Client: The target is a GIY-YIG domain-containing protein from a Gammaproteobacteria bacterium.

Target sequence: MSDKTELTQHHVYVIELDKEVLRFDDFMLANPAYKQGMPCFFVGETRHSPKKRFNYHLVGYKSHEYIRRYARRLAPEYYASLNPVNADQAKEVENHLAAKLRTMGYAVWQHTDVLNARRLKKSQAHLQHGHMYYHFVSA

Starting minibinder: MSLLEELYSIESREGFVELLRRASDEELRRLYREIKESEDPEVSEEAKRAFRARIREELERRAQ

Consultant: All the structures and binding effects discussed here are predictions, with no measurements behind them.

Client: With the starting design as the template, what does the binder swap R13→Q do?

Consultant: R13, in helix 2, lies against the target's L58 and R72, hydrogen-bonds to the backbone of R68, R69 and A71, and pairs its own backbone with that of R72. The variant ranks far worse. Glutamine keeps the L58 contact and the backbone pairing but loses the other hydrogen bonds, and the binder's L7 loses a backbone bond to target N55. Glutamine probably lacks the reach and the array of donors that let arginine engage those backbone carbonyls.

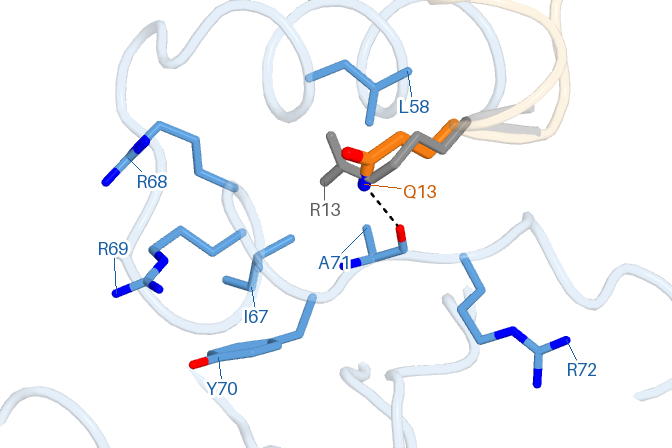
R13→Q beside target L58 and I67 through R72, with the old side chain gray, the new one orange and target residues blue. Dashes in these pictures mark polar contacts in a single prediction; only those that persist from model to model count as bonds in the text.

Client: What about E11→D, in the binder loop before helix 2?

Consultant: E11 rests against the target's K51 and L74, forming a salt bridge with the first and a backbone-to-backbone hydrogen bond with the second. The predicted effect is neutral. The shorter aspartate gives up the salt bridge and retains the rest, which suggests that the bridge itself is dispensable.

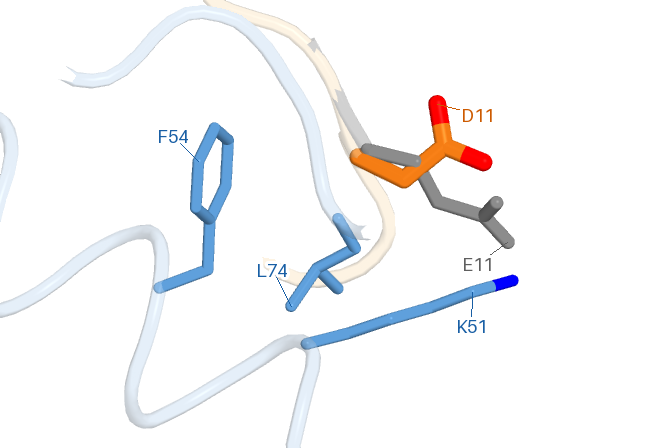
E11→D with target K51, F54 and L74.

Client: How does A50→T fare?

Consultant: A50 sits in the binder's helix 4 and touches target V59. This swap is computed to be unfavorable. Threonine reaches target Y61 as well as V59, so the contacts don't explain the decline. One possibility is that its polar, beta-branched side chain sits poorly in a helix facing a nonpolar surface.

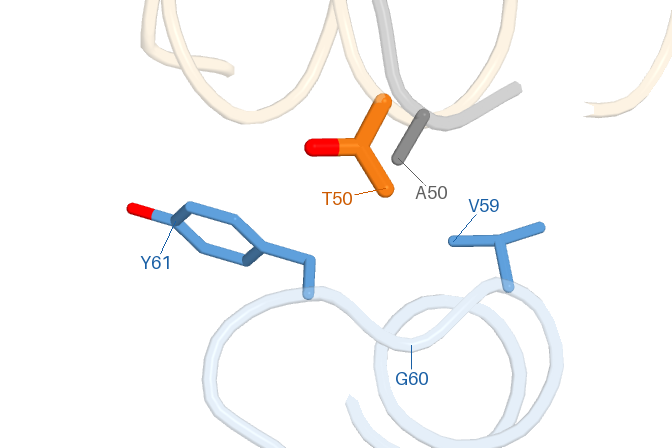
A50→T with target V59, G60 and Y61.

Client: And A50→L, at the same position?

Consultant: The comparison is again with alanine, whose only partner is target V59. The variant ranks better and becomes the template. Leucine touches V59 and Y61, while the binder's R13 stops packing against target R72. Since threonine reaches the same partners, the kind of side chain seems decisive: leucine is wholly nonpolar and well suited to a helix.

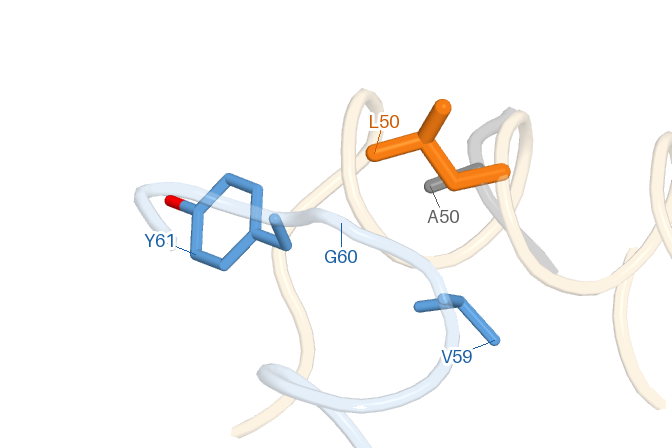
A50→L with target V59, G60 and Y61.

Client: What happens when E11→R reverses the charge in the binder's loop?

Consultant: The template's glutamate has its salt bridge to target K51 and its contacts with L74. This swap is expected to reduce affinity. Arginine still touches K51 and keeps the backbone bond to L74, but no longer packs against that leucine, and the binder's I10 loses its backbone bond to target N55. Given that aspartate is tolerated without a bridge, the likely costs are those lost contacts and a positive charge beside lysine.

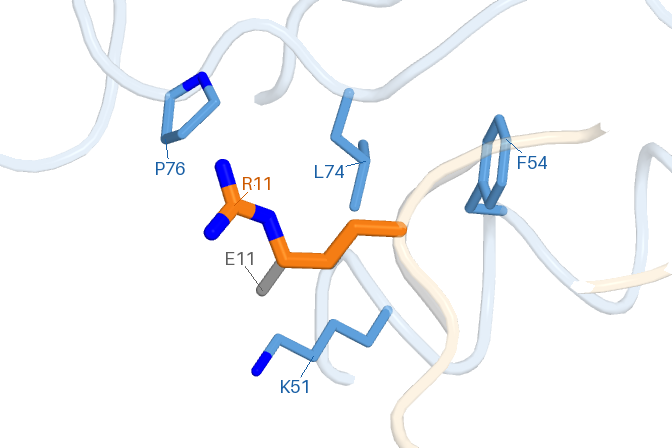
E11→R with target K51, F54, L74 and P76.

Client: What is predicted for Y8→L?

Consultant: Y8, in the binder's helix 1, only grazes the target's K51, K52 and N55. The ranking is essentially unchanged. Leucine is just as loosely engaged, so the aromatic ring seems to add little here. The template keeps tyrosine.

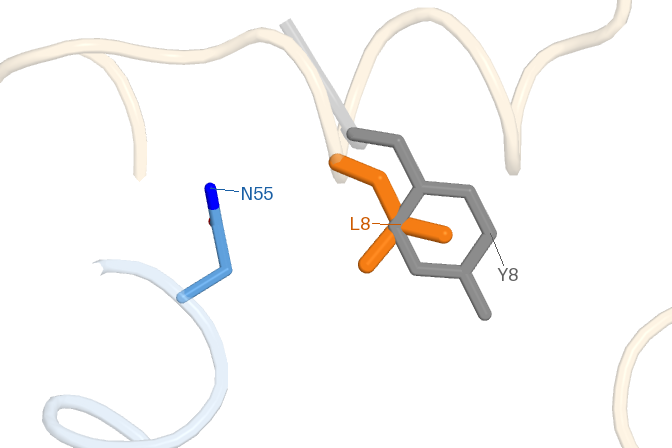
Y8→L with target N55.

Client: And for D25→V?

Consultant: D25 is in the binder's helix 3 and has no lasting contact with the target. The swap is computed to be neutral and is not carried forward. Valine finds no partner either, presumably because the position lies away from the interface.

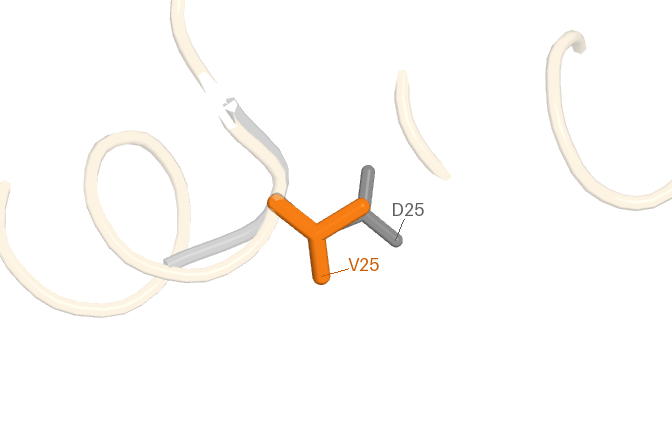
D25→V, with no target residue near enough to be drawn.

Client: How does E46→D compare with the template?

Consultant: E46, in the binder's helix 4, leans on target Y61. The variant ranks about the same, and glutamate stays. Aspartate also reaches Y61, so the extra length appears unnecessary. A salt bridge between binder E42 and target K52 disappears at no evident cost.

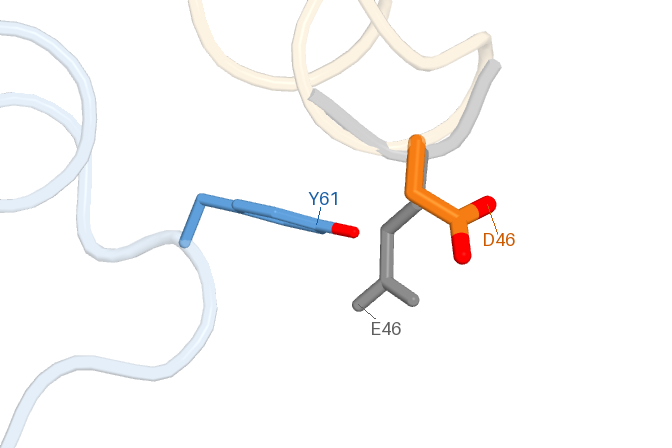
E46→D with target Y61.

Client: What does F16→I do?

Consultant: F16 extends from the binder's helix 2 onto the target's L58 and V59. The predicted effect is strongly negative. Isoleucine loses both and touches target F54 instead. The binder's I10 also loses its backbone bond to N55, though Y8 gains contact with target K52. A broad aromatic ring probably covers this hydrophobic patch in a way the shorter, branched side chain cannot.

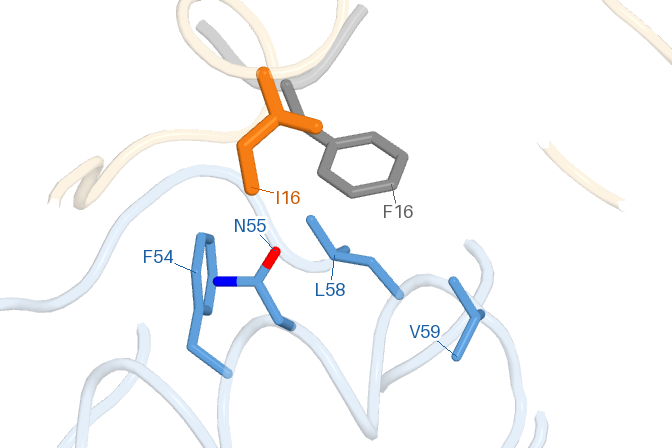
F16→I with target F54, N55, L58 and V59.

Client: What about I10→H?

Consultant: I10, in the binder loop after helix 1, hydrogen-bonds through its backbone to target N55. Predicted affinity hardly moves, so the template keeps isoleucine. Histidine preserves that bond, as one might expect of a main-chain interaction. Added hydrogen bonds from binder Y8 to target N55 and from binder R13 to target R69 bring no clear benefit.

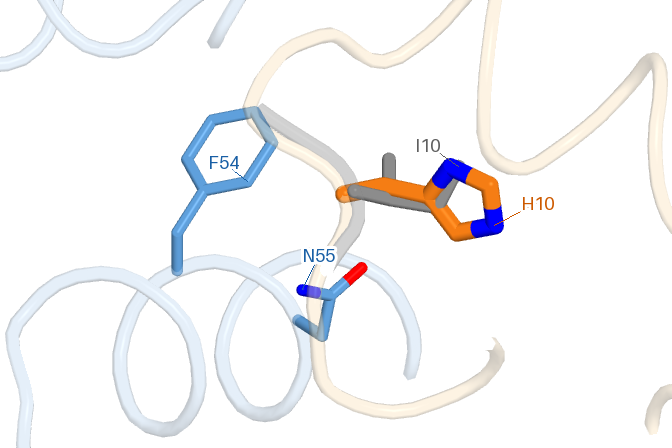
I10→H with target F54 and N55.

Client: How does F51→L turn out?

Consultant: F51, in the binder's helix 4, lies across the target's N55, Y56 and V59. The variant ranks about level with the template and is not adopted. Leucine retains only V59, and binder I10 loses its bond to N55. Meanwhile the binder's Y8, F16 and E42 gain contacts with target K52, N55 and H48, respectively, which may offset the losses.

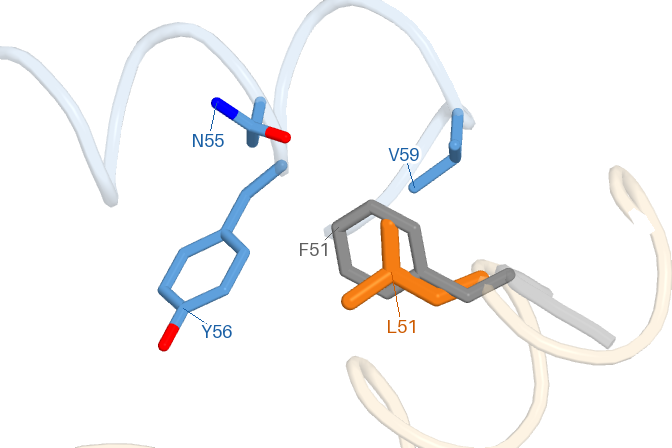
F51→L with target N55, Y56 and V59.

Client: Back in helix 2, what does R13→D do?

Consultant: In the current template, R13 touches target L58, hydrogen-bonds to the backbone of R68 and A71, and has its backbone pairing with R72. The swap is computed to be highly unfavorable. Aspartate keeps the pairing and rests against R72, but loses the other contacts, and binder I10 again lets go of N55. A short acid cannot donate hydrogen bonds to carbonyls. Together with glutamine, it points to a specific need for arginine's side chain.

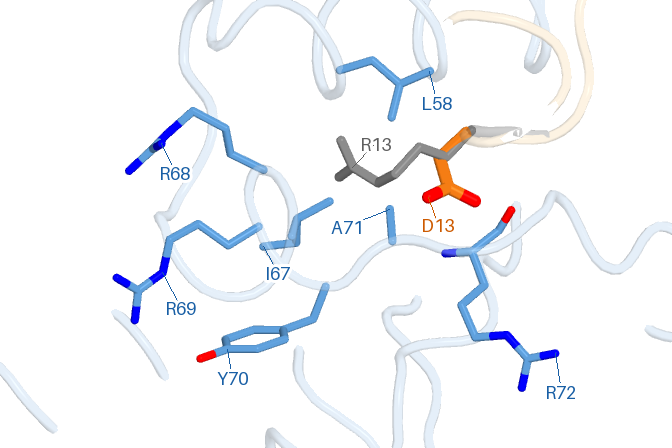
R13→D with target L58 and I67 through R72.

Client: And its neighbor, with S12→A?

Consultant: S12 is a binder loop residue that sits against target R73. The variant ranks worse. Alanine holds that contact, and the one loss is the salt bridge from binder E42 to target K52. That bridge also vanishes harmlessly with E46→D, so the contacts offer no clear explanation. Serine's hydroxyl may help shape the loop.

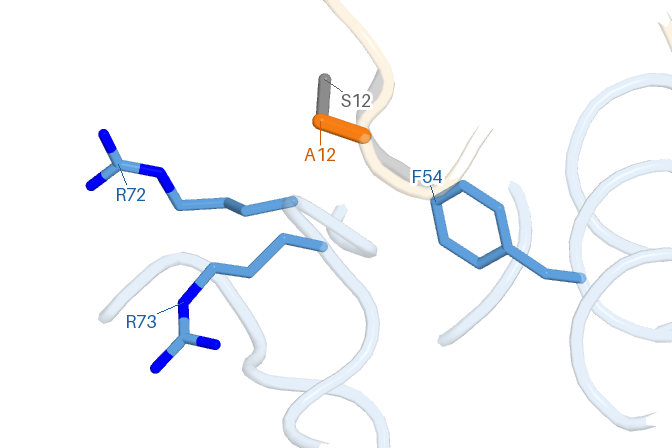
S12→A with target F54, R72 and R73.

Client: What comes of S44→P?

Consultant: S44, in the binder loop leading into helix 4, hydrogen-bonds to target Y61. This swap is expected to enhance affinity, and it joins L50 in the template. Proline trades the hydrogen bond for packing against the target's Y56 and Y61. Elsewhere, binder Y8 gains contact with target K52, and binder E42 loses its backbone bond to Y56. Proline's nonpolar ring likely suits the two tyrosines, and it may also stiffen the loop.

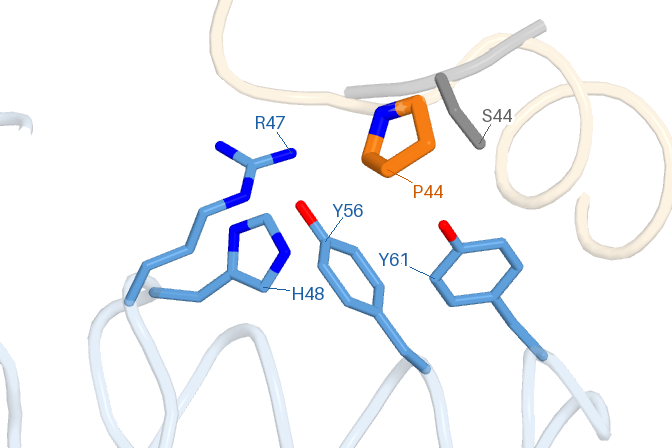
S44→P with target R47, H48, Y56 and Y61.

Client: What about D40→E, in the same loop?

Consultant: The binder's D40 forms a salt bridge with target K52. No appreciable change is predicted, and aspartate stays. Glutamate makes the same bridge, so either acid seems able to reach the flexible lysine. A new hydrogen bond from binder R54 to the backbone of target L58 makes no apparent difference.

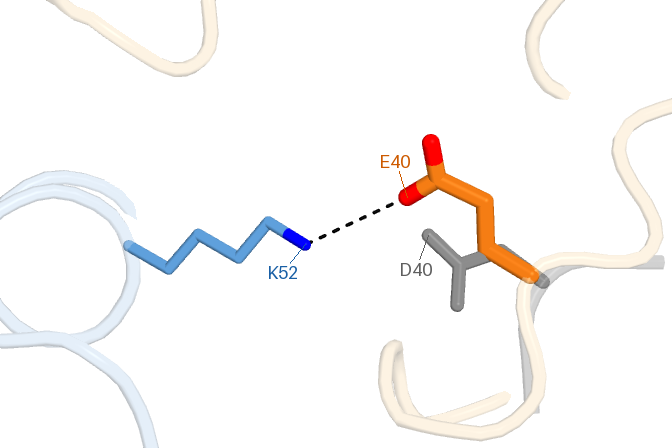
D40→E with target K52.

Client: How does I10→T fare?

Consultant: The binder's I10 holds target N55 through its backbone alone. The predicted effect is positive, and this variant becomes the template. Threonine keeps that bond and adds one from its side chain to N55. Backbone bonds also form from binder Y8 to N55 and from binder E42 to target Y56. The histidine variant gains the Y8 bond too without benefit, so threonine's well-placed hydroxyl is the more plausible cause.

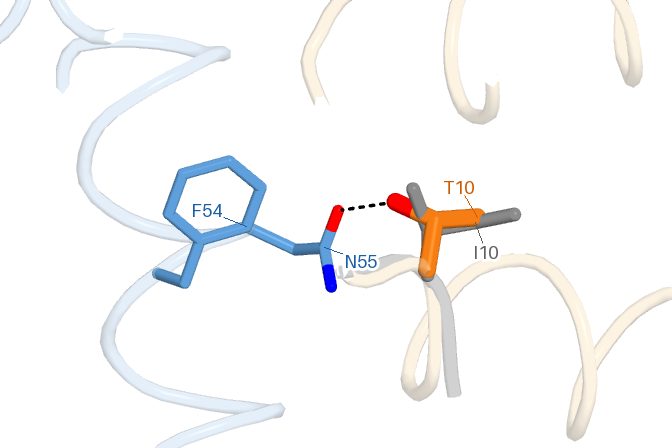
I10→T with target F54 and N55.

Client: And L7→G?

Consultant: L7, in the binder's helix 1, makes only glancing contact with target N55 in this template. The variant ranks far worse. Glycine brushes N55 just as lightly, and binder E42 loses its backbone bond to target Y56, which seems too little to explain so large a drop. Glycine may loosen the helix and remove internal packing that positions the binding loop.

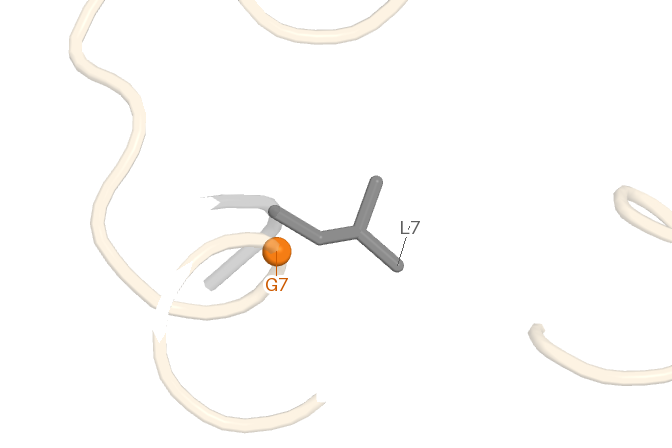
L7→G, with no target residue close enough to appear.

Client: Which design is best overall?

Consultant: The one carrying I10→T/S44→P/A50→L. It ranks far better than the start, and its interface is predicted with confidence.

Final sequence: MSLLEELYSTESREGFVELLRRASDEELRRLYREIKESEDPEVPEEAKRLFRARIREELERRAQ

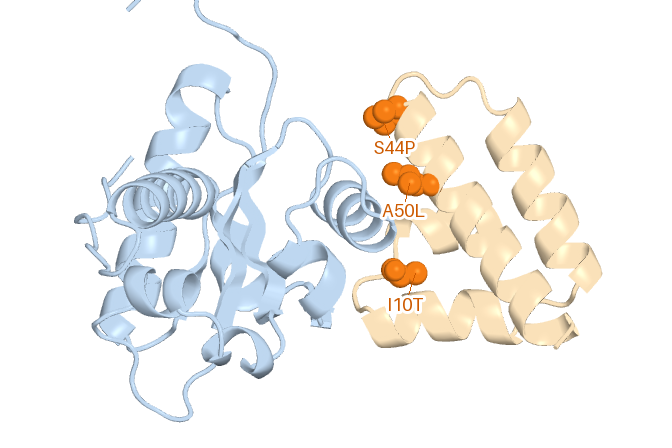
The final complex, with the target pale blue, the binder pale orange and the side chains of I10→T/S44→P/A50→L as orange spheres.

Client: So what does this target want from a binder?

Consultant: The predictions favor two anchors in the binder's helix 2: arginine at 13, bonding to the target backbone around R68 to A71, and phenylalanine at 16, covering target L58 and V59. In the preceding loop they favor threonine at 10 for target N55, an acid of either length at 11 beside target K51, and serine at 12 against target R73.

The target surface formed by Y56, V59 and Y61 is modelled to prefer nonpolar partners, with proline at binder position 44 and leucine at 50. Position 51 accepts phenylalanine or leucine, and 40 and 46 take either acid.

The predictions argue most strongly against glutamine or aspartate at 13, isoleucine at 16 and glycine at 7, where leucine seems to matter despite scarcely meeting the target. They also disfavor arginine at 11, alanine at 12 and threonine at 50.